# Minibinder variants against a hyaluronate-oligosaccharide PTS IIB component

The target was the hyaluronate-oligosaccharide-specific IIB component of a PTS system from Lactobacillales.

Target sequence: MIKELRVDDRLIHGQVALTWPGHLGTSHIVVANDAASKNEMQQSALKMSVQGTAKVLVRDVSGAIKLFQNPKAQNIPMFVVVNQVKDAERIFTGLNGQQIERINIANVGRFDGIDKSQKTEITGSILLTADDKEAAVKLLKSGTNVVHQVIPTDKADKFSNLLKEQ

Starting binder sequence: GPSAASLQITDIAADVAAYRFGSEKEARGFEKQFENLLKKGGVSKKDVKILAKLFKKLFREYLAERRAQQ

This is the structural model for those sequences.
């Protein structure tokens, strides 16, 4: 069961490493990222960031979907992190909308090198490219639970409400 | 000089360290692990020194920021 499928443009950082696993009741963090899956130094840094709090697996997005489809993994509460809304949509679609309790669009688009003028700013931490906006709309149309919640003590805002305020 | 990826990894490591530890003394073991990670990743000896210095600078800044928020 995926307790949270989180979009975070830094993947794993202090708040993600040290607060969310306990809040979600998860022992496993899966980083689903095509670039990170090919970069051993980045994989080691991600694992080091959560040392002592959770087990980290780093997979490309397709490999992550295969992991979630394995019966041995289905009863493990998992925290899944991607760095683009498009990749969250790929996972949702690959699982036919199943096994995901919620999608959290937390931090997007701050570090991809794309000019802010080419993005829709939802908040200061959510800057959507056209591709990410299209993916977000697809997720919302599915009726799945999509929220924006950066830290566990924040109120979880329905993402549909944030997108409407545009 | 250091790659964009190694700079980002250094920033994230300093952020995590400042969340976990209350002083440079307490963070020294984590900093050593970070330096070894860079070396094993093929980062040059020159760039490891630059990134270790950056780690310490960012750690102090993040630690101060978090204390100001308490």
């Amino acid at each position: 069961m995926i307790k949270e499928l989180r979009v975070d443009d830094r993947l794993i950082h202090g708040q993600v490493a040290l607060t969310w696993p306990g809040h979600l009741g998860t022992s496993h963090i899966v980083v689903a990222n095509d670039a990170a899956s090919k970069n051993e130094m980045q994989q080691s840094a991600l694992k080091m960031s959560v040392q002592g709090t959770a087990k980290v697996l780093v997979r490309d997005v397709s490999g992550a979907i295969k992991l979630f489809q394995n019966p041995k993994a289905q009863n493990i509460p998992m925290f899944v992190v991607v760095n683009q809304v498009k990749d969250a949509e790929r996972i949702f679609t690959g699982l036919n909308g199943q096994q995901i309790e919620r999608i959290n669009i937390a931090n997007v688009g701050r570090f991809d090198g794309i000019d802010k003028s080419q993005k829709t700013e939802i908040t200061g931490s959510i800057l959507l490219t056209a591709d990410d906006k299209e993916a977000a709309v697809k997720l919302l149309k599915s009726g799945t639970n999509v929220v924006h919640q950066v830290i566990p003590t924040d109120k979880a805002d329905k993402f549909s409400n944030l997108l409407k305020e545009q | 000089g250091p790659s964009a990826a190694s700079l980002q990894i250094t920033d994230i490591a300093a952020d995590v360290a400042a969340y976990r530890f209350g002083s440079e003394k307490e963070a020294r073991g984590f900093e050593k692990q970070f330096e070894n990670l860079l070396k094993k990743g093929g980062v040059s000896k020159k760039d490891v020194k630059i990134l270790a210095k950056l780690f310490k600078k960012l750690f102090r800044e993040y630690l101060a920021e978090r204390r100001a928020q308490q």

All structures were generated by modelling and all effects on binding were predicted from them, so neither was measured.

## 1. F34->A

The starting binder served as the first parent. Its F34, in helix 2, rested against target M48 and was shortened to alanine. The substitution was predicted to be deleterious. No reliable binding pose emerged, probably because a methyl group could not replace the broad surface that an aromatic ring offers methionine.

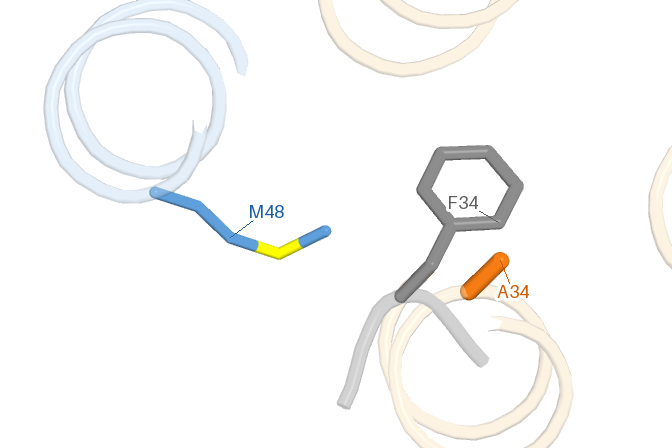
F34->A overlaid on the parent's pose, with the old side chain in gray, the new one in orange and target M48 in blue. Dashes in these pictures mark polar contacts in a single prediction; a bond that most other predictions lack is treated as absent in the text.

## 2. I9->K

Lysine replaced binder I9, a helix 1 residue lying against target M41, Q42 and A45. This was computed to be unfavorable, and the variant's placement on the target was uncertain. A charged amine was likely costly to bury against this largely nonpolar stretch of helix.

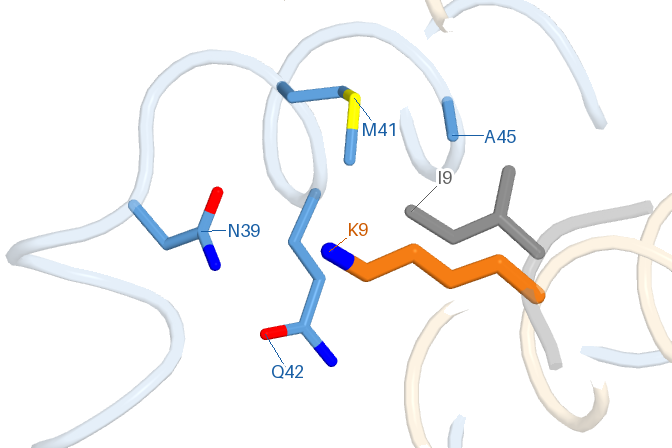
I9->K with target N39, M41, Q42 and A45.

## 3. Y19->L

Binder Y19, which covered target L18 and T19 from helix 1, became leucine. The prediction was a deleterious effect, with no well-defined complex. Since leucine is also hydrophobic, the loss may have reflected a need for a flat ring or its polar edge.

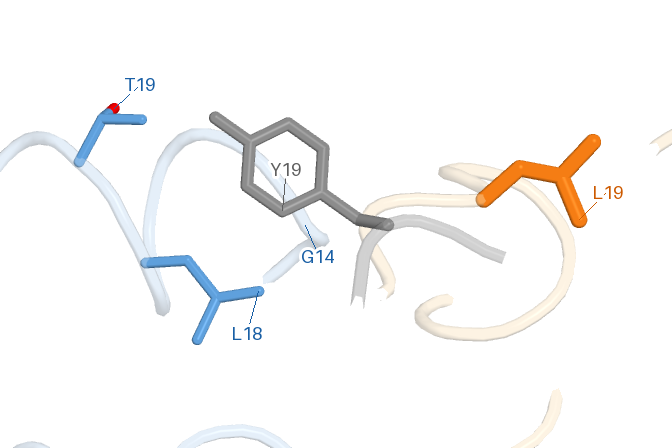
Y19->L laid onto the parent's pose beside target G14, L18 and T19.

## 4. D15->Q

In helix 1, binder D15 formed a hydrogen bond to the backbone of target G14. Changing it to glutamine was computed to be unfavorable. The new contacts could not be assigned reliably. Glutamine is longer and uncharged, so it may have been a poorer partner for that backbone.

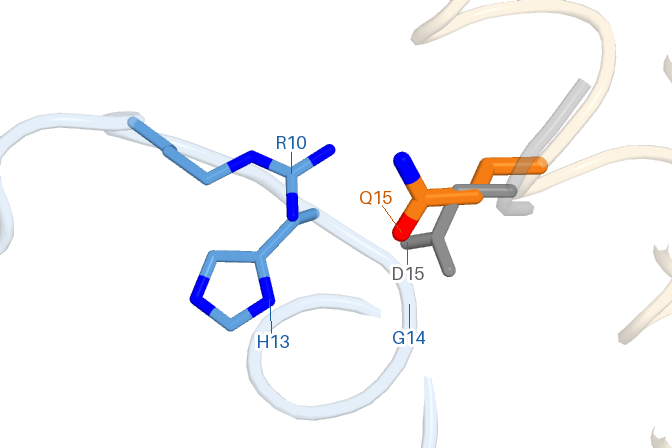
D15->Q near target R10, H13 and G14.

## 5. L38->N

Asparagine was substituted for binder L38, which only grazed target M41 from helix 2. The variant was predicted to be deleterious and lacked a dependable pose. So slight a contact hardly explained the result; leucine may instead have supported the binder's own fold.

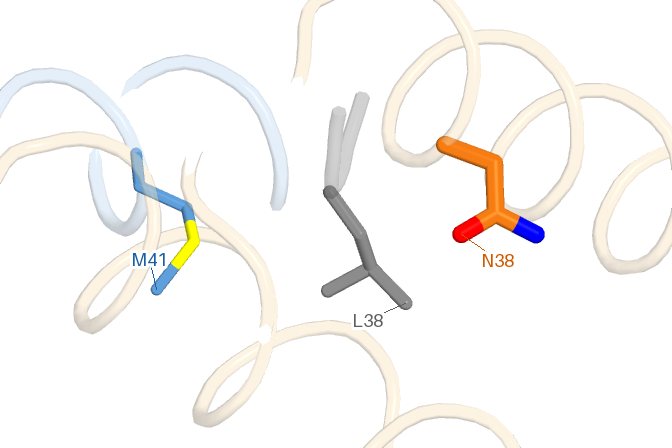
L38->N superimposed on the parent's pose with target M41.

## 6. F34->N

Binder F34, the helix 2 ring against target M48, was changed to asparagine. The computed effect was unfavorable, and the binding geometry was unresolved. Together with the alanine variant, this suggested that a large nonpolar side chain mattered here, whether for meeting M48 or for bracing the binder's helices.

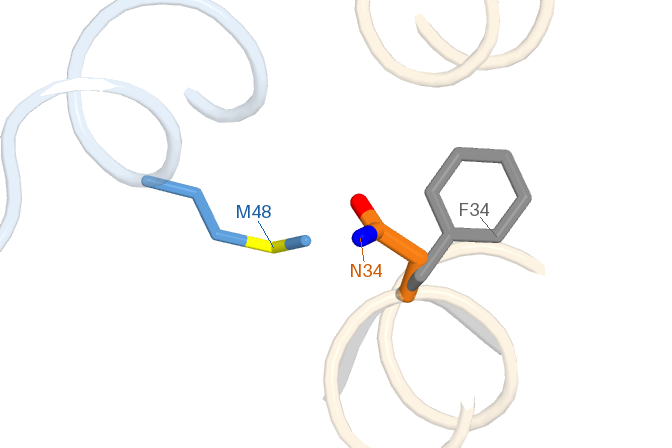
F34->N overlaid on the parent's pose next to target M48.

## 7. Q33->Y

Binder Q33 in helix 2 made marginal contact with target M48 and Q51. Tyrosine in its place was predicted to be deleterious. The variant could not be positioned with confidence, and the contacts gave no clear cause, although a rigid ring may have fitted this edge less easily than a flexible amide.

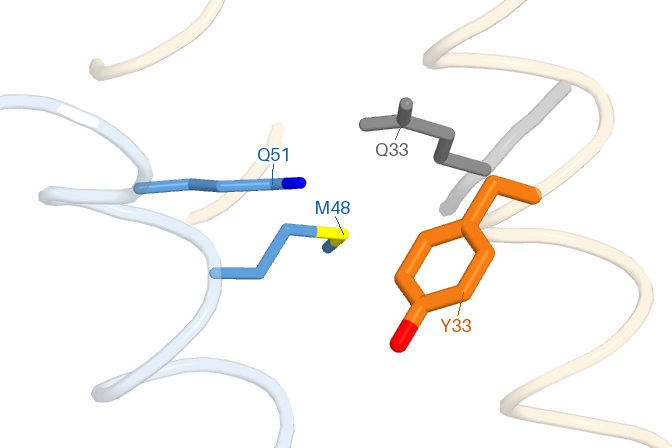
Q33->Y with target M48 and Q51.

## 8. D15->I

Isoleucine replaced binder D15, the hydrogen-bond partner of the target G14 backbone. This substitution was computed to be unfavorable and yielded no trustworthy pose. A hydrocarbon side chain cannot accept a hydrogen bond, so it probably left a polar part of the target unsatisfied.

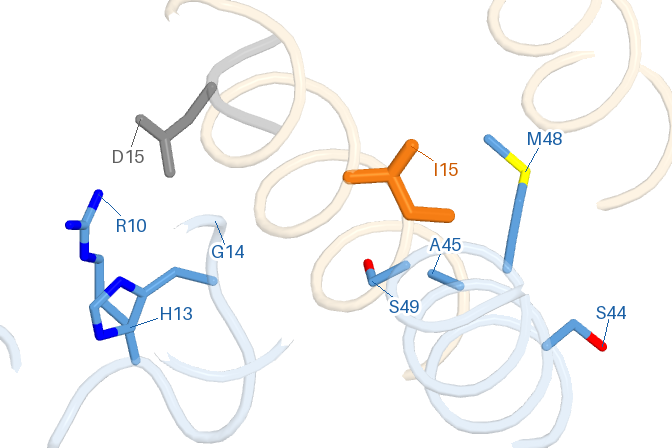
D15->I laid onto the parent's pose, with target residues including R10, H13 and G14.

## 9. Y19->H

Binder Y19, in contact with target L18 and T19, was exchanged for histidine. The exchange was predicted to be neutral, and the parent was retained. The histidine lay against target G14 and L18. Its tolerance, in contrast to leucine, suggested that a flat aromatic ring was the useful feature.

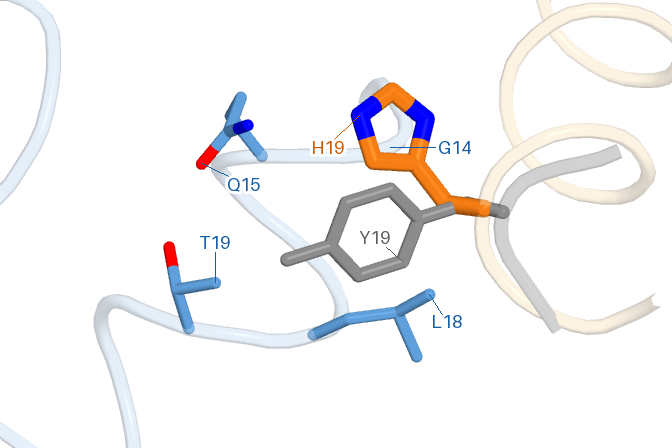
Y19->H beside target G14, Q15, L18 and T19.

## 10. R20->E

Binder R20 leaned on target L18 from helix 1 and was changed to glutamate. Reversing the charge was computed to be unfavorable, leaving the pose in doubt. Arginine's long side chain may have covered L18 better, but the effects of length and charge could not be separated.

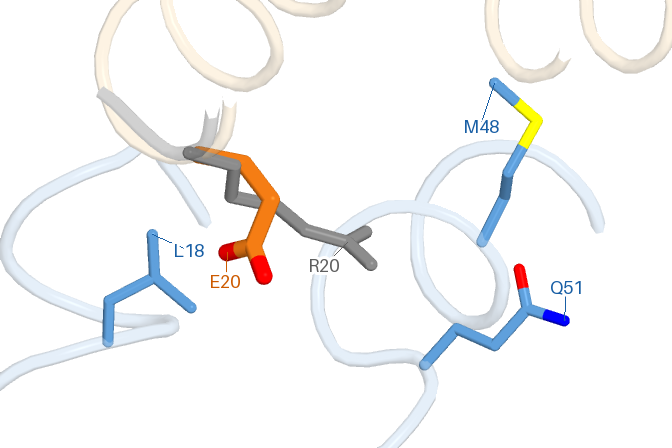
R20->E superimposed on the parent's pose with target L18, M48 and Q51.

## 11. I12->K

Binder I12, in helix 1, sat loosely against target R10, I12, H13 and S49. A lysine there was predicted to be deleterious. No convincing complex was obtained, plausibly because a long, positive side chain was poorly accommodated next to target R10.

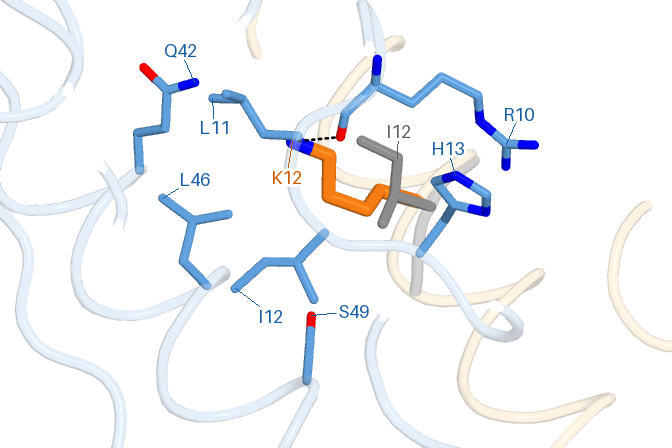
Binder I12->K among target residues including R10, I12, H13 and S49.

## 12. L37->S

Serine replaced binder L37, which reached from helix 2 to target M41, S44, A45 and M48. The result was computed to be unfavorable, with no settled binding mode. Leucine had spanned about two turns of the target helix, a surface that small, polar serine probably could not fill.

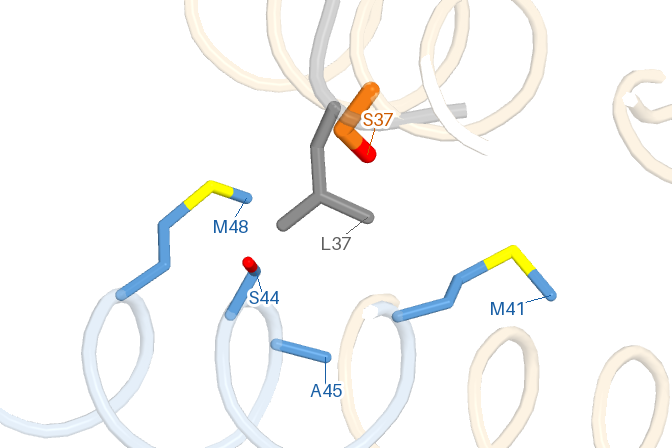
L37->S facing target M41, S44, A45 and M48.

## 13. I12->N

Binder I12, with its faint contacts to target R10, I12, H13 and S49, became asparagine. This was predicted to be strongly beneficial, and the variant became the parent.

Binder N12 formed hydrogen bonds to the backbone of target R10 and I12 and to the R10 side chain. Elsewhere, binder Q8 gained a hydrogen bond to the target D9 backbone, while binder I9 lost contact with target M41. A short, neutral amide can both donate and accept hydrogen bonds, which likely suited this target loop better than either isoleucine or lysine.

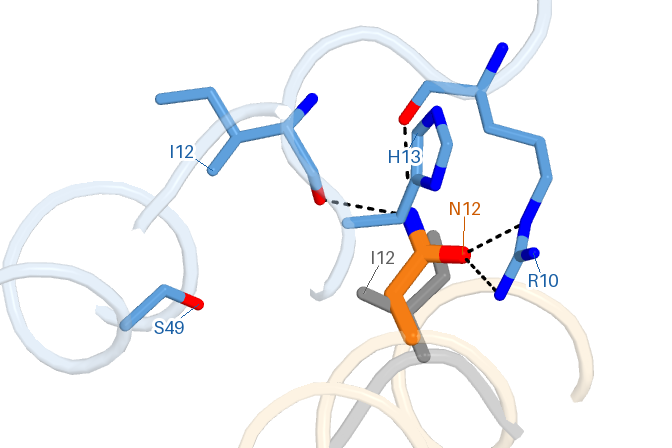
Binder I12->N with target R10, I12, H13 and S49.

## 14. D15->Y

In the new parent, binder D15 made a salt bridge with target R10 as well as its hydrogen bond to the target G14 backbone. Replacing it with tyrosine was computed to be strongly unfavorable.

The ring rested on target R10 and H13 but made neither polar interaction. Binder Q8 also lost its bond to target D9, although binder I9 recovered target M41. With glutamine and isoleucine also disfavored, this position appeared to need a short, negatively charged side chain.

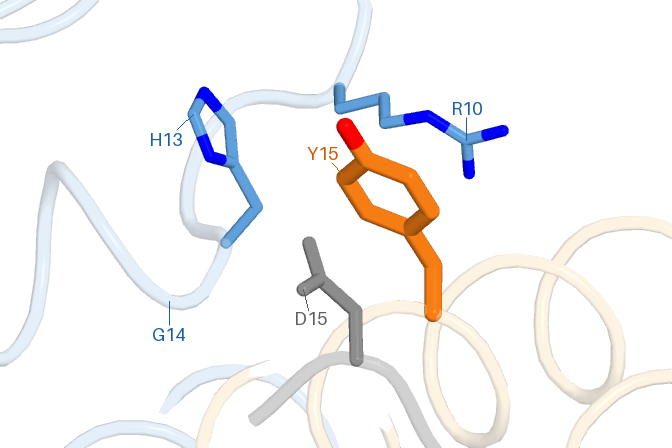
D15->Y beside target R10, H13 and G14.

## 15. A5->L

Binder A5, early in helix 1, had no consistent target contact and was enlarged to leucine. The predicted effect was highly beneficial, so L5 was carried forward with N12. The leucine met target Q42, and binder I9 gained contact with target A45 relative to the parent. The longer side chain probably extended the interface by covering the nonpolar stem of Q42.

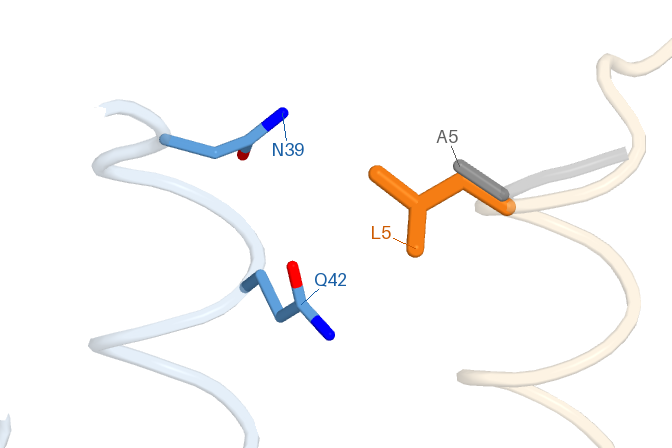
A5->L with target N39 and Q42.

## 16. G41->F

Phenylalanine replaced binder G41, a helix 2 residue that only brushed target M41. The substitution was predicted to be neutral and was not kept. The ring contacted target E40, M41 and S44. Target M41 also gained binder I9 as a partner but lost binder V43, so the ring may have redistributed packing without improving it.

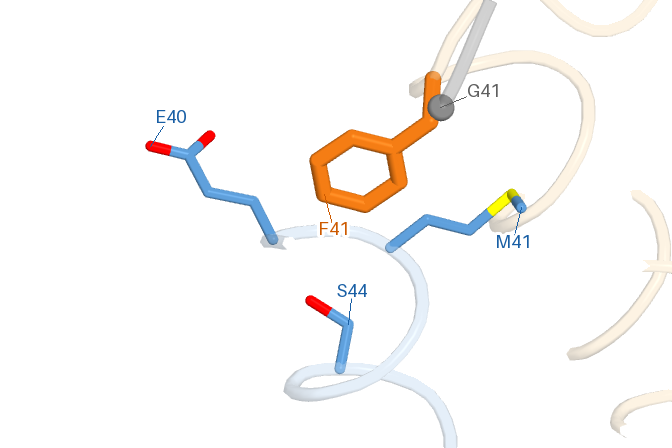
Binder G41->F near target E40, M41 and S44.

## 17. A13->L

Binder A13 in helix 1, which made no lasting contact with the target, became leucine. This was computed to be favorable, and L13 joined L5 and N12 in the parent.

The leucine reached target M48 and S49. Binder I9 shifted from target Q42 to M41, and binder F34 lost its contact with target M48. Covering that methionine from helix 1 apparently outweighed the contacts given up.

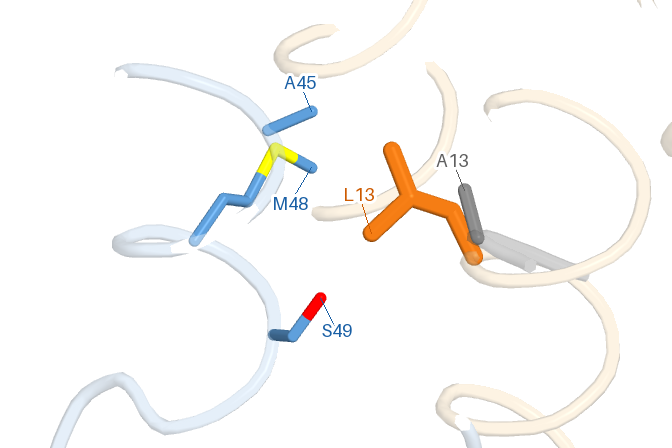
A13->L facing target A45, M48 and S49.

## 18. S6->L

Leucine was substituted for binder S6, a helix 1 residue without a regular target partner. The prediction was neutral, and the parent kept serine. Binder L6 touched target M41, while binder I9 moved from M41 to Q42 and binder Q33 gained a hydrogen bond to target Q51. The leucine may simply have taken over a surface that I9 already covered.

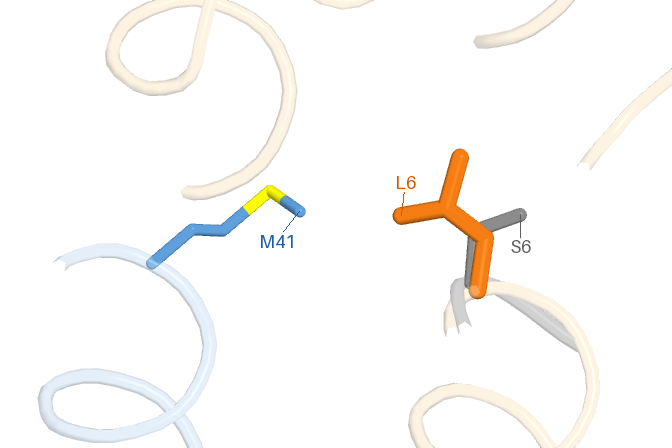
S6->L next to target M41.

## 19. L13->N

Binder L13, seated against target M48 and S49, was changed to asparagine. The change was predicted to be severely deleterious, and no reliable pose remained. Asparagine is roughly leucine's shape but polar and less inclined to form helices. Given that leucine had also outranked alanine, nonpolar bulk seemed to suit this position.

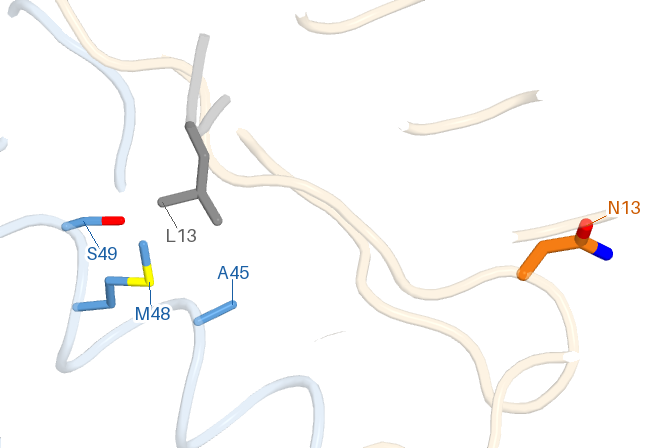
L13->N overlaid on the parent's pose with target A45, M48 and S49.

## The best design and what the target favors

The best design carried A5->L, I12->N and A13->L. It was predicted to bind far better than the starting binder, through a confidently modelled interface.

Final binder sequence: GPSALSLQITDNLADVAAYRFGSEKEARGFEKQFENLLKKGGVSKKDVKILAKLFKKLFREYLAERRAQQ

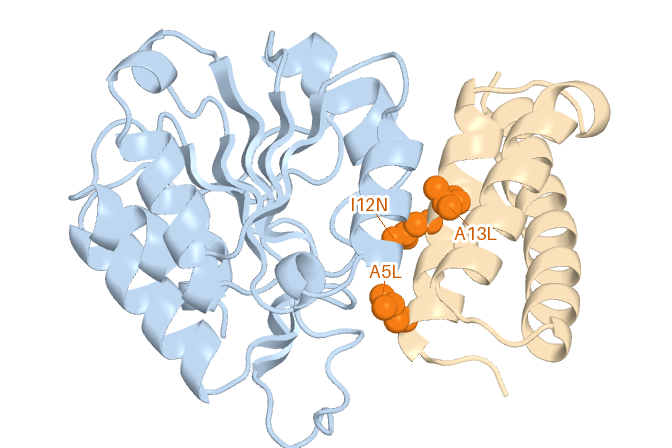
The final complex, with the target in pale blue, the binder in pale orange and side chains that differ from the start as orange spheres.

Against target D9 to G14, the predictions favored short polar side chains able to bond to the backbone: asparagine at binder position 12 and aspartate at 15, both of which also engaged the target R10 side chain. Binder Q8 bonded to the target D9 backbone and binder D11 formed a salt bridge with R10, though neither was varied.

Against the target helix from M41 to S49, they favored substantial nonpolar side chains: leucine at binder positions 5, 13 and 37, and isoleucine at 9. Binder V16, F30 and V43 added untested contacts there. Near target L18, the preference was for a ring at binder position 19, either tyrosine or histidine, and for arginine over glutamate at 20.

The predictions argued against lysine at binder position 9 or 12, small polar residues at 13 or 37, and every tested replacement of D15. They also supported keeping binder Q33, F34 and L38, although these were varied only in the starting design. Extra bulk at binder position 6 or 41, directed at the already covered target M41, brought no predicted gain.